# Mutating an antibody against a polyketide synthase dehydratase domain-containing protein

The target is a polyketide synthase dehydratase domain-containing protein from Gammaproteobacteria.

Target sequence: MRFSIPPDHPSLPGHFPGRPVVPGVVVLEHVVAAIEALHGALPPLRLPQVKFVQPLLPGQEAEIVLDAQPAARRWRFRVLRGDVLVANGEVVAREVAA

Starting antibody Fv, numbered sequentially along each chain: VH: QVQLQESGPGLVKPSETLSLTCTVSGGSISSSNSHWGWIRQPPGKGLEWIGSIYSSGRTNYNPSLKSRVTISVDTSKNQFSLKMNSMTAADTAVYYCARASLLLVLEDGDYIIPVTKYWGQGTLVTVSS VL: QSALTQPPSVSGAPGQRVAISCTGSSANGGGYNYIHWYQQLPRTAPKLLIYGSSSRPSGVPDRFSGSQSGTSASLVITGLQPEDEADYFCQSREYGSGNEVFGTGTKVTVL

In silico complex, binder last:
């Protein structure tokens, strides 16, 4: 899945004045939305591992690559800007007893 | 700050199709949080969820309305829309568009969940001949 | 999950405590759907008041608190203020289906 953050996004003015950078929480929101768009509404999620390696600037297109293990309720993700790793990590859904 | 504004006709004749649009400002639908929704409220009554849509186009609909509801997204116009066929007087209501945000639940293991947080001001739709 | 039942009304004098119940008809065994609460002032859109059963968004006074046990939840208002006179709705979202259900609504009257 691909996304970009427009230069006028409301998160940007309060996030490093004069040097707009897409906040990490905005990137993670797209990761979770990508998972739910493919797998439906999930139980509450945790992110036991998240690494932000490179900034994402407004207007840059990013791609979300998922390695899904739905039976284990786990999704490994990478956020890529071309060949550049922006972020990676793991999302785990809460177990729901039958 | 993300803002949502409903637009569309305030009056619909019985059996006709309602068409409403929600315009999103202060943010992009394709770059937004979890999902977008339509909720309605008959005058003096409770809230009824109509359906939700992700930026991908995936939809979830209230099972009682599913047969006559279509929700769609137009990322180029930064809008999402509601179409509801076969309107009757029982469909007279204030219609809200809304956006979910990912929020942290501190008291239960620090889980992240999507929660409907931002609402439009609502638009009254009256179904009358 | 098919319905969330609330009392139609509750009332209290300024400074008193009121509680609003929200009772569901189903649960996921040892797991449960979170209950969220919305405040609706007259002629306005609903506003998120409590989410994840007990969490308050920024700007919501600490006199509002929530709790949940299974499919039953409670919203408590302490130190009741005249501006708290409003309709209150609980809400949940089913996992998998993504279906959302609002409670039947409770009118709070400040005497």
């Amino acid at each position: 899945m691909r996304f970009s953050i427009p230069p006028d996004h409301p998160s940007l003015p309060g996030h490093f004045p004069g040097r707009p950078v897409v906040p990490g929480v905005v990137v993670l929101e797209h990761v979770v939305a990508a998972i739910e768009a493919l797998h439906g509404a999930l139980p509450p999620l945790r992110l036991p591992q998240v690494k932000f390696v490179q900034p994402l600037l407004p207007g840059q297109e990013a791609e979300i690559v998922l390695d899904a293990q739905p039976a284990a309720r786990r999704w490994r993700f990478r956020v890529l800007r071309g060949d550049v790793l922006v972020a990676n990590g793991e999302v785990v859904a809460r177990e729901v007893a039958a | 700050q993300v803002q949502l504004q409903e637009s569309g006709p305030g009056l619909v004749k019985p059996s006709e199709t309602l068409s409403l649009t929600c315009t999103v400002s202060g943010g992009s639908i394709s770059s937004s949080n979890s999902h977008w929704g339509w909720i309605r409220q008959p005058p003096g009554k409770g809230l009824e969820w109509i359906g939700s849509i992700y930026s991908s186009g995936r939809t979830n609909y209230n099972p009682s309305l599913k047969s006559r509801v279509t929700i769609s997204v137009d990322t180029s116009k930064n809008q999402f829309s509601l179409k509801m066929n076969s309107m009757t007087a029982a469909d007279t209501a204030v219609y809200y568009c809304a956006r979910a945000s990912l929020l942290l639940v501190l008291e239960d293991g620090d889980y992240i969940i999507p929660v409907t947080k931002y609402w439009g001001q609502g638009t009254l739709v009256t179904v009358s001949s | 999950q098919s319905a969330l039942t609330q009392p139609p009304s509750v009332s209290g004098a300024p400074g008193q405590r009121v509680a609003i119940s929200c009772t569901g008809s189903s649960a996921n065994g040892g797991g449960y759907n979170y209950i969220h609460w919305y405040q609706q002032l007259p002629r306005t859109a609903p506003k998120l008041l409590i989410y994840g059963s007990s969490s308050r968004p920024s700007g919501v006074p600490d006199r509002f608190s929530g709790s949940q046990s299974g499919t039953s939840a409670s919203l408590v208002i302490t130190g009741l203020q005249p501006e708290d006179e409003a309709d209150y709705f609980c809400q949940s979202r089913e996992y998998g289906s993504g279906n959302e259900v609002f409670g039947t609504g409770t009118k709070v009257t400040v005497l």

All structures and mutation effects here come from computational predictions, not measurements.

## Heavy-chain G109E and D110F, light-chain Y34F

Problem: Heavy-chain G109 grazes target R46, and D110 grazes target L45 and R46. Light-chain Y34 rests against target P44 and hydrogen-bonds to R94. What happens when all three change?

Solution: The candidate underperforms in silico, so the starting design remains the parent sequence. No reliable pose emerges to show which mutation is responsible.

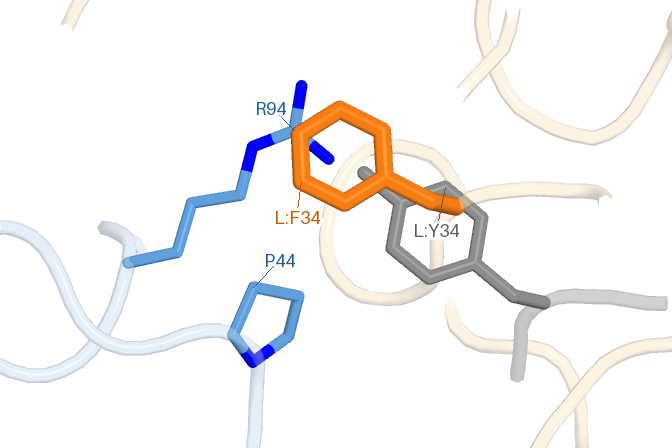
Light-chain Y34F near target P44 and R94, with the old side chain gray, the new one orange and target residues blue. Dashes in these pictures mark polar contacts in a single prediction; only those that persist from model to model count as bonds in the text.

## Heavy-chain Y54L, light-chain R93G and Y95P

Problem: Heavy-chain Y54 hydrogen-bonds to target E36 and touches A37. Light-chain R93 forms a salt bridge with target E36, while Y95 covers target L42, P43, P44 and V96. Can smaller residues do their work?

Solution: The predicted loss is large, and the parent sequence stays. The pose is uncertain, but removing both partners of target E36 along with a broad aromatic surface is plausibly costly.

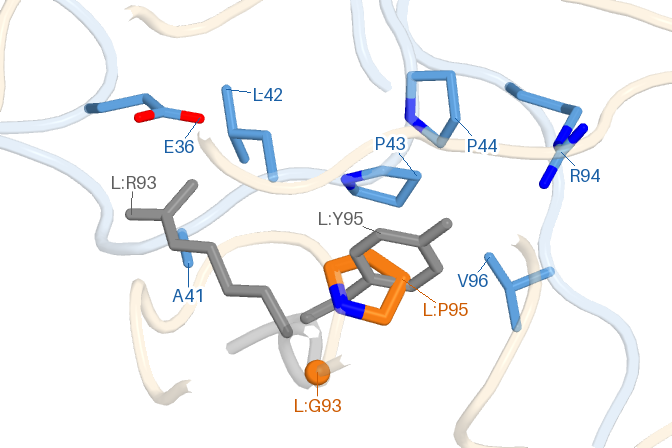
Light-chain Y95P and R93G, overlaid on the parent pose near target E36, L42, P43, P44 and V96.

## Heavy-chain D108P and I113K, light-chain Y32F

Problem: Target R94 makes a salt bridge with heavy-chain D108 and a hydrogen bond with the backbone of light-chain Y32. Heavy-chain I113 leans on target P44. How do the replacements fare?

Solution: They are computed to be strongly unfavorable and are dropped. Without a dependable pose, only chemistry suggests why: proline cannot form a salt bridge, and lysine brings charge to a nonpolar contact.

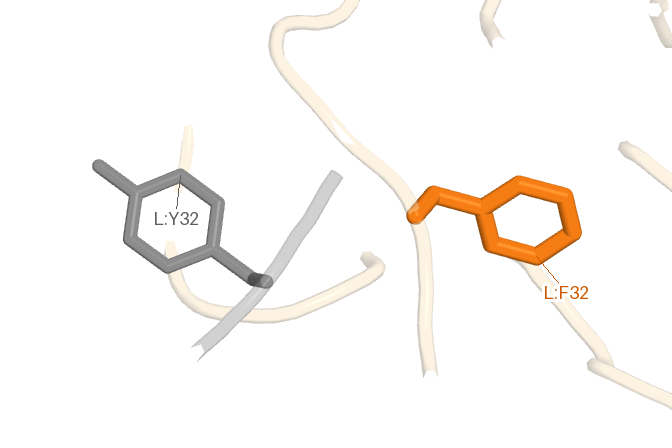
Light-chain Y32F, overlaid on the parent pose, with no target residue close enough to draw.

## Heavy-chain G26V, S56K and I113K

Problem: In the heavy chain, G26 brushes target P10, S56 brushes target M1 and A37, and I113 sits against target P44. Do a valine and two lysines suit these sites?

Solution: This candidate is expected to be a much weaker binder and is set aside. Its placement is unresolved. I113K has now appeared in two large losses, which makes it suspect without isolating it.

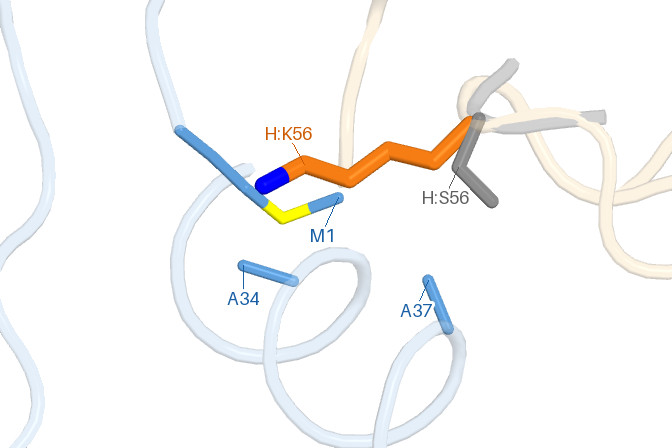
Heavy-chain S56K, overlaid on the parent pose near target M1, A34 and A37.

## Heavy-chain D110N and Y111K, light-chain Y95K

Problem: Heavy-chain D110 skims the target, while Y111 lies across target P44, L45, R46 and R94. Light-chain Y95 covers the target's L42–P44 stretch and V96. What follows from a neutral amide and two lysines?

Solution: The mutations are predicted to destabilize the complex greatly, so none is kept. No trustworthy pose results, but flexible, charged lysines probably substitute poorly for flat rings.

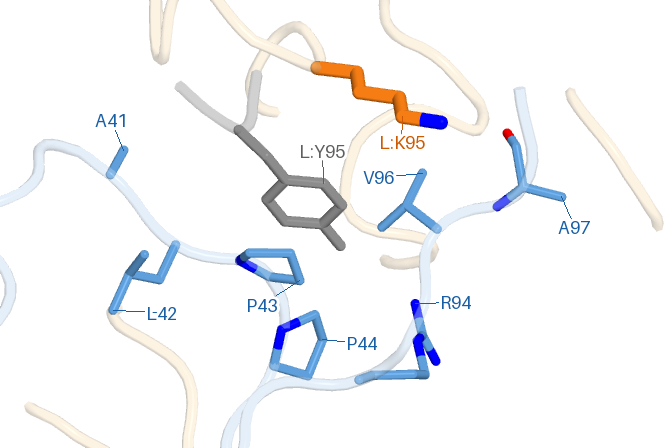
Light-chain Y95K, overlaid on the parent pose near target L42, P43, P44 and V96.

## Heavy-chain S28G, light-chain R93E and Y95R

Problem: Heavy-chain S28 touches target P6. Light-chain R93 pairs with target E36, and Y95 meets the nonpolar patch around target P43. How does rearranging charge while trimming the serine play out?

Solution: A predicted loss leaves the parent sequence in place. The geometry is uncertain, though glutamate could repel target E36, and arginine may suit the patch poorly.

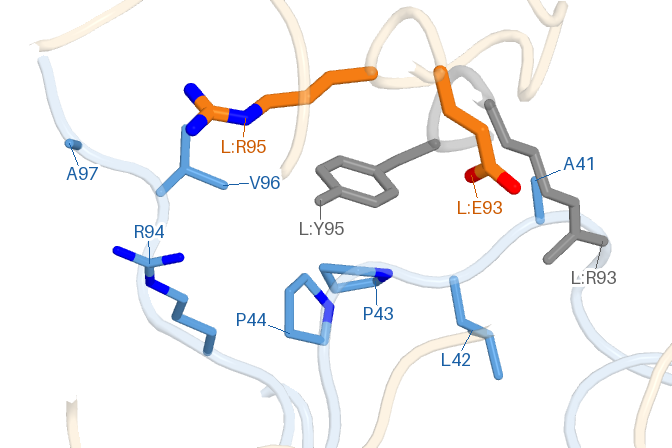
Light-chain Y95R and R93E near target A41, L42, P43, P44 and V96.

## Heavy-chain Y54K, Y111D and I113M

Problem: Heavy-chain Y54 contacts target E36 and A37. Heavy-chain Y111 and I113 share target P44, with Y111 also reaching target L45, R46 and R94. Will lysine, aspartate and methionine serve here?

Solution: The candidate badly underperforms in silico and is discarded. It has no convincing pose, but a short aspartate seems unlikely to span the surface that heavy-chain Y111 covers.

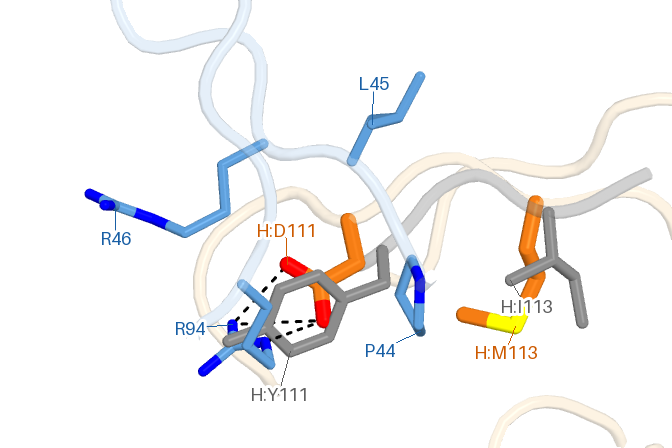
Heavy-chain Y111D and I113M near target P44, L45, R46 and R94.

## Heavy-chain H35Y and L104Q, light-chain Y34F

Problem: Heavy-chain H35 and L104 make no lasting target contact. Light-chain Y34 touches target P44 and hydrogen-bonds to R94. What does this combination do?

Solution: It yields a predicted gain and becomes the parent sequence. Light-chain F34 lacks the hydroxyl but lies against target P44 and R94, suggesting that a ring is enough there. Heavy-chain Q104 grazes target V25, and Y35 still makes no consistent contact. These modest differences do not reveal which mutation helps.

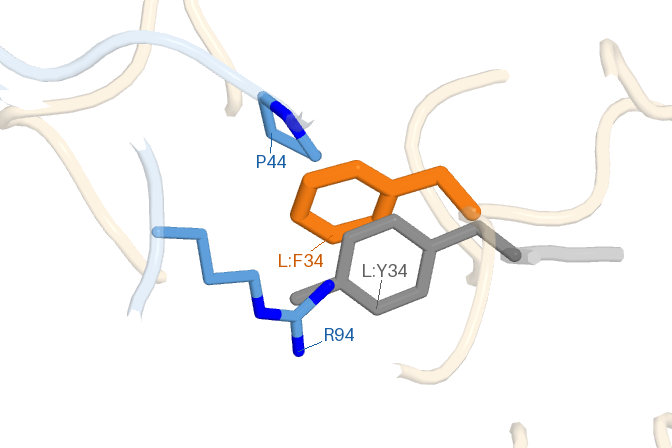
Light-chain Y34F beside target P44 and R94.

## Heavy-chain N33T and R58I, light-chain R93H

Problem: In the new parent sequence, heavy-chain N33 touches target H30, while R58 hydrogen-bonds to the backbone of target L38 and contacts G40. Light-chain R93 bridges to target E36 and touches A41. Are threonine, isoleucine and histidine a good trade?

Solution: The trade is computed to be highly unfavorable and is not adopted. The pose is unclear, but histidine, shorter than arginine and mostly neutral, probably cannot maintain the salt bridge.

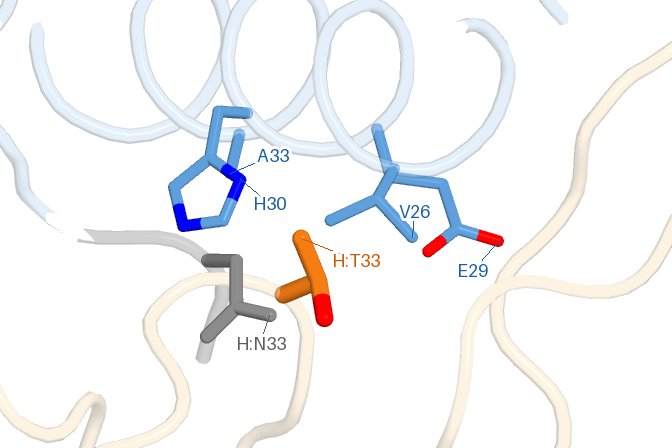
Heavy-chain N33T near target V26, E29, H30 and A33.

## Heavy-chain N33T, light-chain R93H and G98L

Problem: Heavy-chain N33 contacts target H30, light-chain R93 pairs with target E36, and light-chain G98 skims target A41. What if these change while heavy-chain R58 stays?

Solution: Another large predicted loss follows, with no reliable pose, and the parent sequence holds. Either mutation shared with the previous candidate could contribute, as could leucine's bulk.

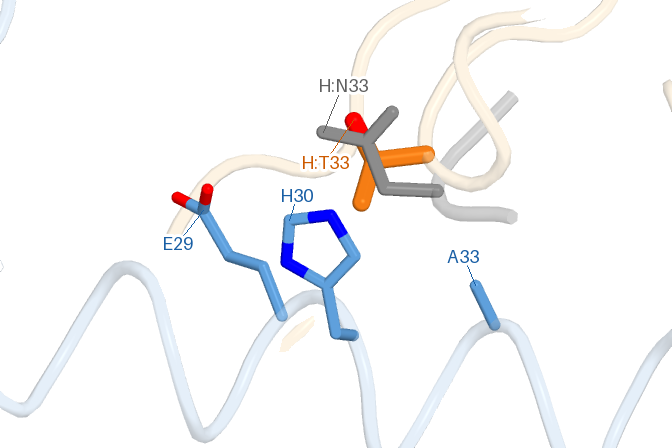
Heavy-chain N33T beside target E29, H30 and A33.

## Heavy-chain Y54R, light-chain G31V

Problem: Heavy-chain Y54 rests on target E36 and A37, and light-chain G31 brushes target V96. Do an arginine near the acid and a valine near the valine help?

Solution: The pair is predicted to destabilize the complex substantially and is dropped.

Heavy-chain R54 forms a salt bridge with target E36 and touches A33, and light-chain V31 meets target V96. Heavy-chain S34 and Y35 gain hydrogen bonds to target E29 and E36, respectively, and heavy-chain I112 gains packing against target L45. However, light-chain R93 loses target E36 and A41, and heavy-chain L102 loses target V32. The new arginine may displace a better arrangement around the acid.

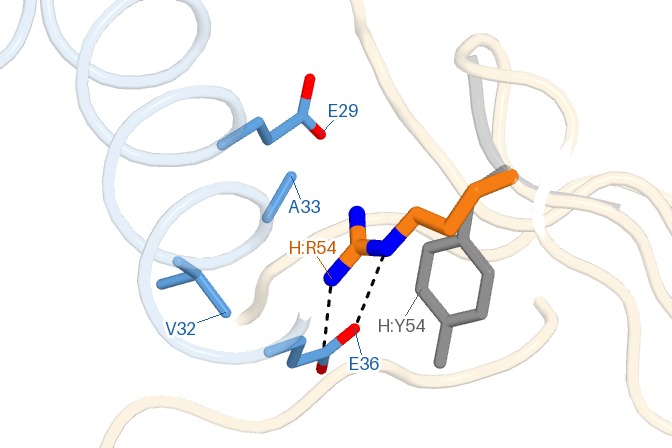
Heavy-chain Y54R near target E29, V32, A33 and E36, with the parent binder overlaid on the new pose.

## Heavy-chain S56R and R58E, light-chain G98N

Problem: Heavy-chain S56 and R58 hydrogen-bond to the target backbone at A37 and L38, respectively. Light-chain G98 lightly contacts target A41. How does the complex respond to these substitutions?

Solution: A much weaker binder is expected, so the parent sequence is unchanged. The pose is unsettled, though glutamate's inability to donate hydrogen bonds as arginine does may matter.

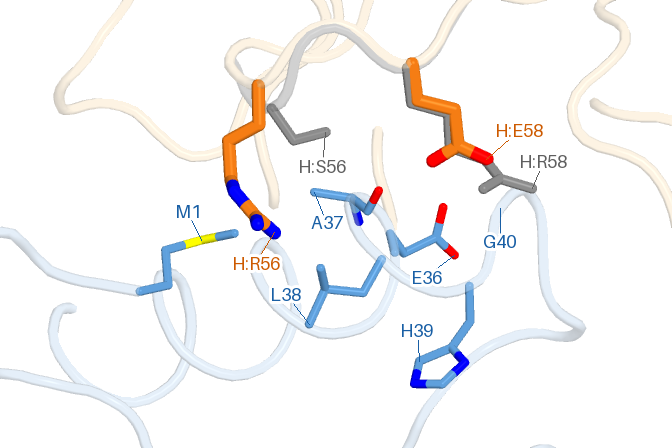
Heavy-chain R58E and S56R, overlaid on the parent pose near target E36, A37, L38 and G40.

## Heavy-chain D110F, light-chain Y32L

Problem: Heavy-chain D110 shares a backbone-to-backbone hydrogen bond with target L47, and the backbone of light-chain Y32 bonds to target R94. What do nonpolar replacements bring?

Solution: The candidate far outperforms the parent sequence in silico and replaces it. Heavy-chain F110 keeps the backbone bond and adds packing against target L47, plausibly a better neighbor for a ring than for an acid. Light-chain L32 has no persistent target contact.

Elsewhere, heavy-chain D108 regains its salt bridge with target R94, light-chain N33 reaches target P44, and light-chain Y95 loses target L42. Neither mutation can take sole credit.

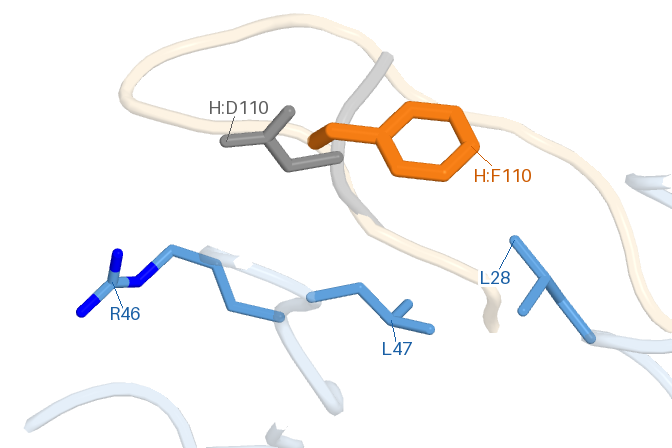
Heavy-chain D110F near target L28, R46 and L47.

## Heavy-chain Y54D and F110L, light-chain N33Y

Problem: Heavy-chain Y54 now only skims target G40 and A41, while F110 lies against target L47. Light-chain N33 touches target P44. What comes of removing two rings and adding another?

Solution: The predicted loss is large, and nothing carries forward. Heavy-chain D54 makes no lasting contact, L110 retains the bond and packing with target L47, and light-chain Y33 bonds to the backbone of target L42 while covering P43 and P44. These contacts do not explain the loss.

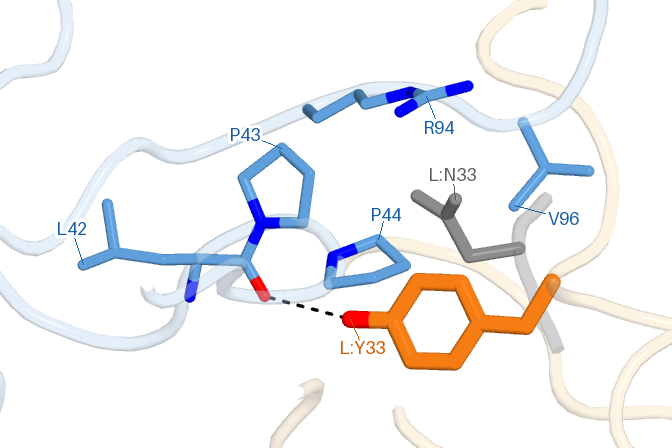
Light-chain N33Y near target L42, P43, P44, R94 and V96.

## Heavy-chain N33T and R58K, light-chain N33D

Problem: Heavy-chain N33 hydrogen-bonds to target E29 and touches H30. Heavy-chain R58 contacts target G40, and light-chain N33 contacts target P44. How do these similarly sized replacements fare?

Solution: They are computed to be favorable, and all are kept. Light-chain D33 stays against target P44 and adds a salt bridge with R94. Heavy-chain T33 rests on target E29 and H30, heavy-chain K58 loses steady contact, and light-chain Y95 recovers target L42.

The new charge pair is a plausible contributor, though it is not isolated. Heavy-chain N33T is tolerated here, which shifts suspicion for its earlier losses toward light-chain R93H.

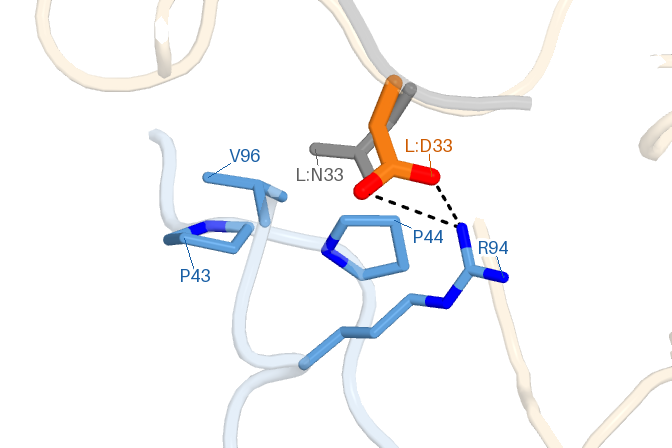
Light-chain N33D near target P43, P44, R94 and V96.

## The resulting design

The best design carries heavy-chain N33T, H35Y, R58K, L104Q and D110F with light-chain Y32L, N33D and Y34F. It far outperforms the starting antibody in silico, and its interface is predicted with confidence.

Final sequence: VH: QVQLQESGPGLVKPSETLSLTCTVSGGSISSSTSYWGWIRQPPGKGLEWIGSIYSSGKTNYNPSLKSRVTISVDTSKNQFSLKMNSMTAADTAVYYCARASLLQVLEDGFYIIPVTKYWGQGTLVTVSS VL: QSALTQPPSVSGAPGQRVAISCTGSSANGGGLDFIHWYQQLPRTAPKLLIYGSSSRPSGVPDRFSGSQSGTSASLVITGLQPEDEADYFCQSREYGSGNEVFGTGTKVTVL

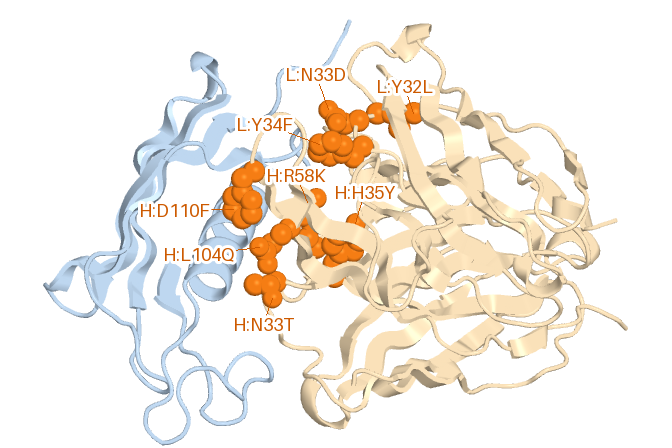
The whole final complex, with the target pale blue, the binder pale orange and side chains that differ from the start as orange spheres.

## What this target wants from a binder

The predictions favor aromatic and nonpolar side chains along target L42–L47. Heavy-chain Y111 and I113 and light-chain F34 surround target P44, light-chain Y95 covers target L42, P43 and V96, and heavy-chain F110 meets target L47. Backbone hydrogen bonds join heavy-chain F110 and I112 and light-chain G96 to target L47, L45 and A41, respectively. Uncharged heavy-chain T33, L102, Q104 and I112 line the target helix from V25 to V32.

They also favor complementary charges: light-chain R93 for target E36, and heavy-chain D108 and light-chain D33 for target R94.

The predictions argue against charged residues at heavy-chain 111 and 113 or light-chain 95, and against replacing light-chain R93 or heavy-chain Y54, although contacts do not fully explain the latter. Every candidate combines mutations, so these warnings remain inferences: heavy-chain N33T and D110F and light-chain Y34F each appear in a predicted loss before joining a predicted gain.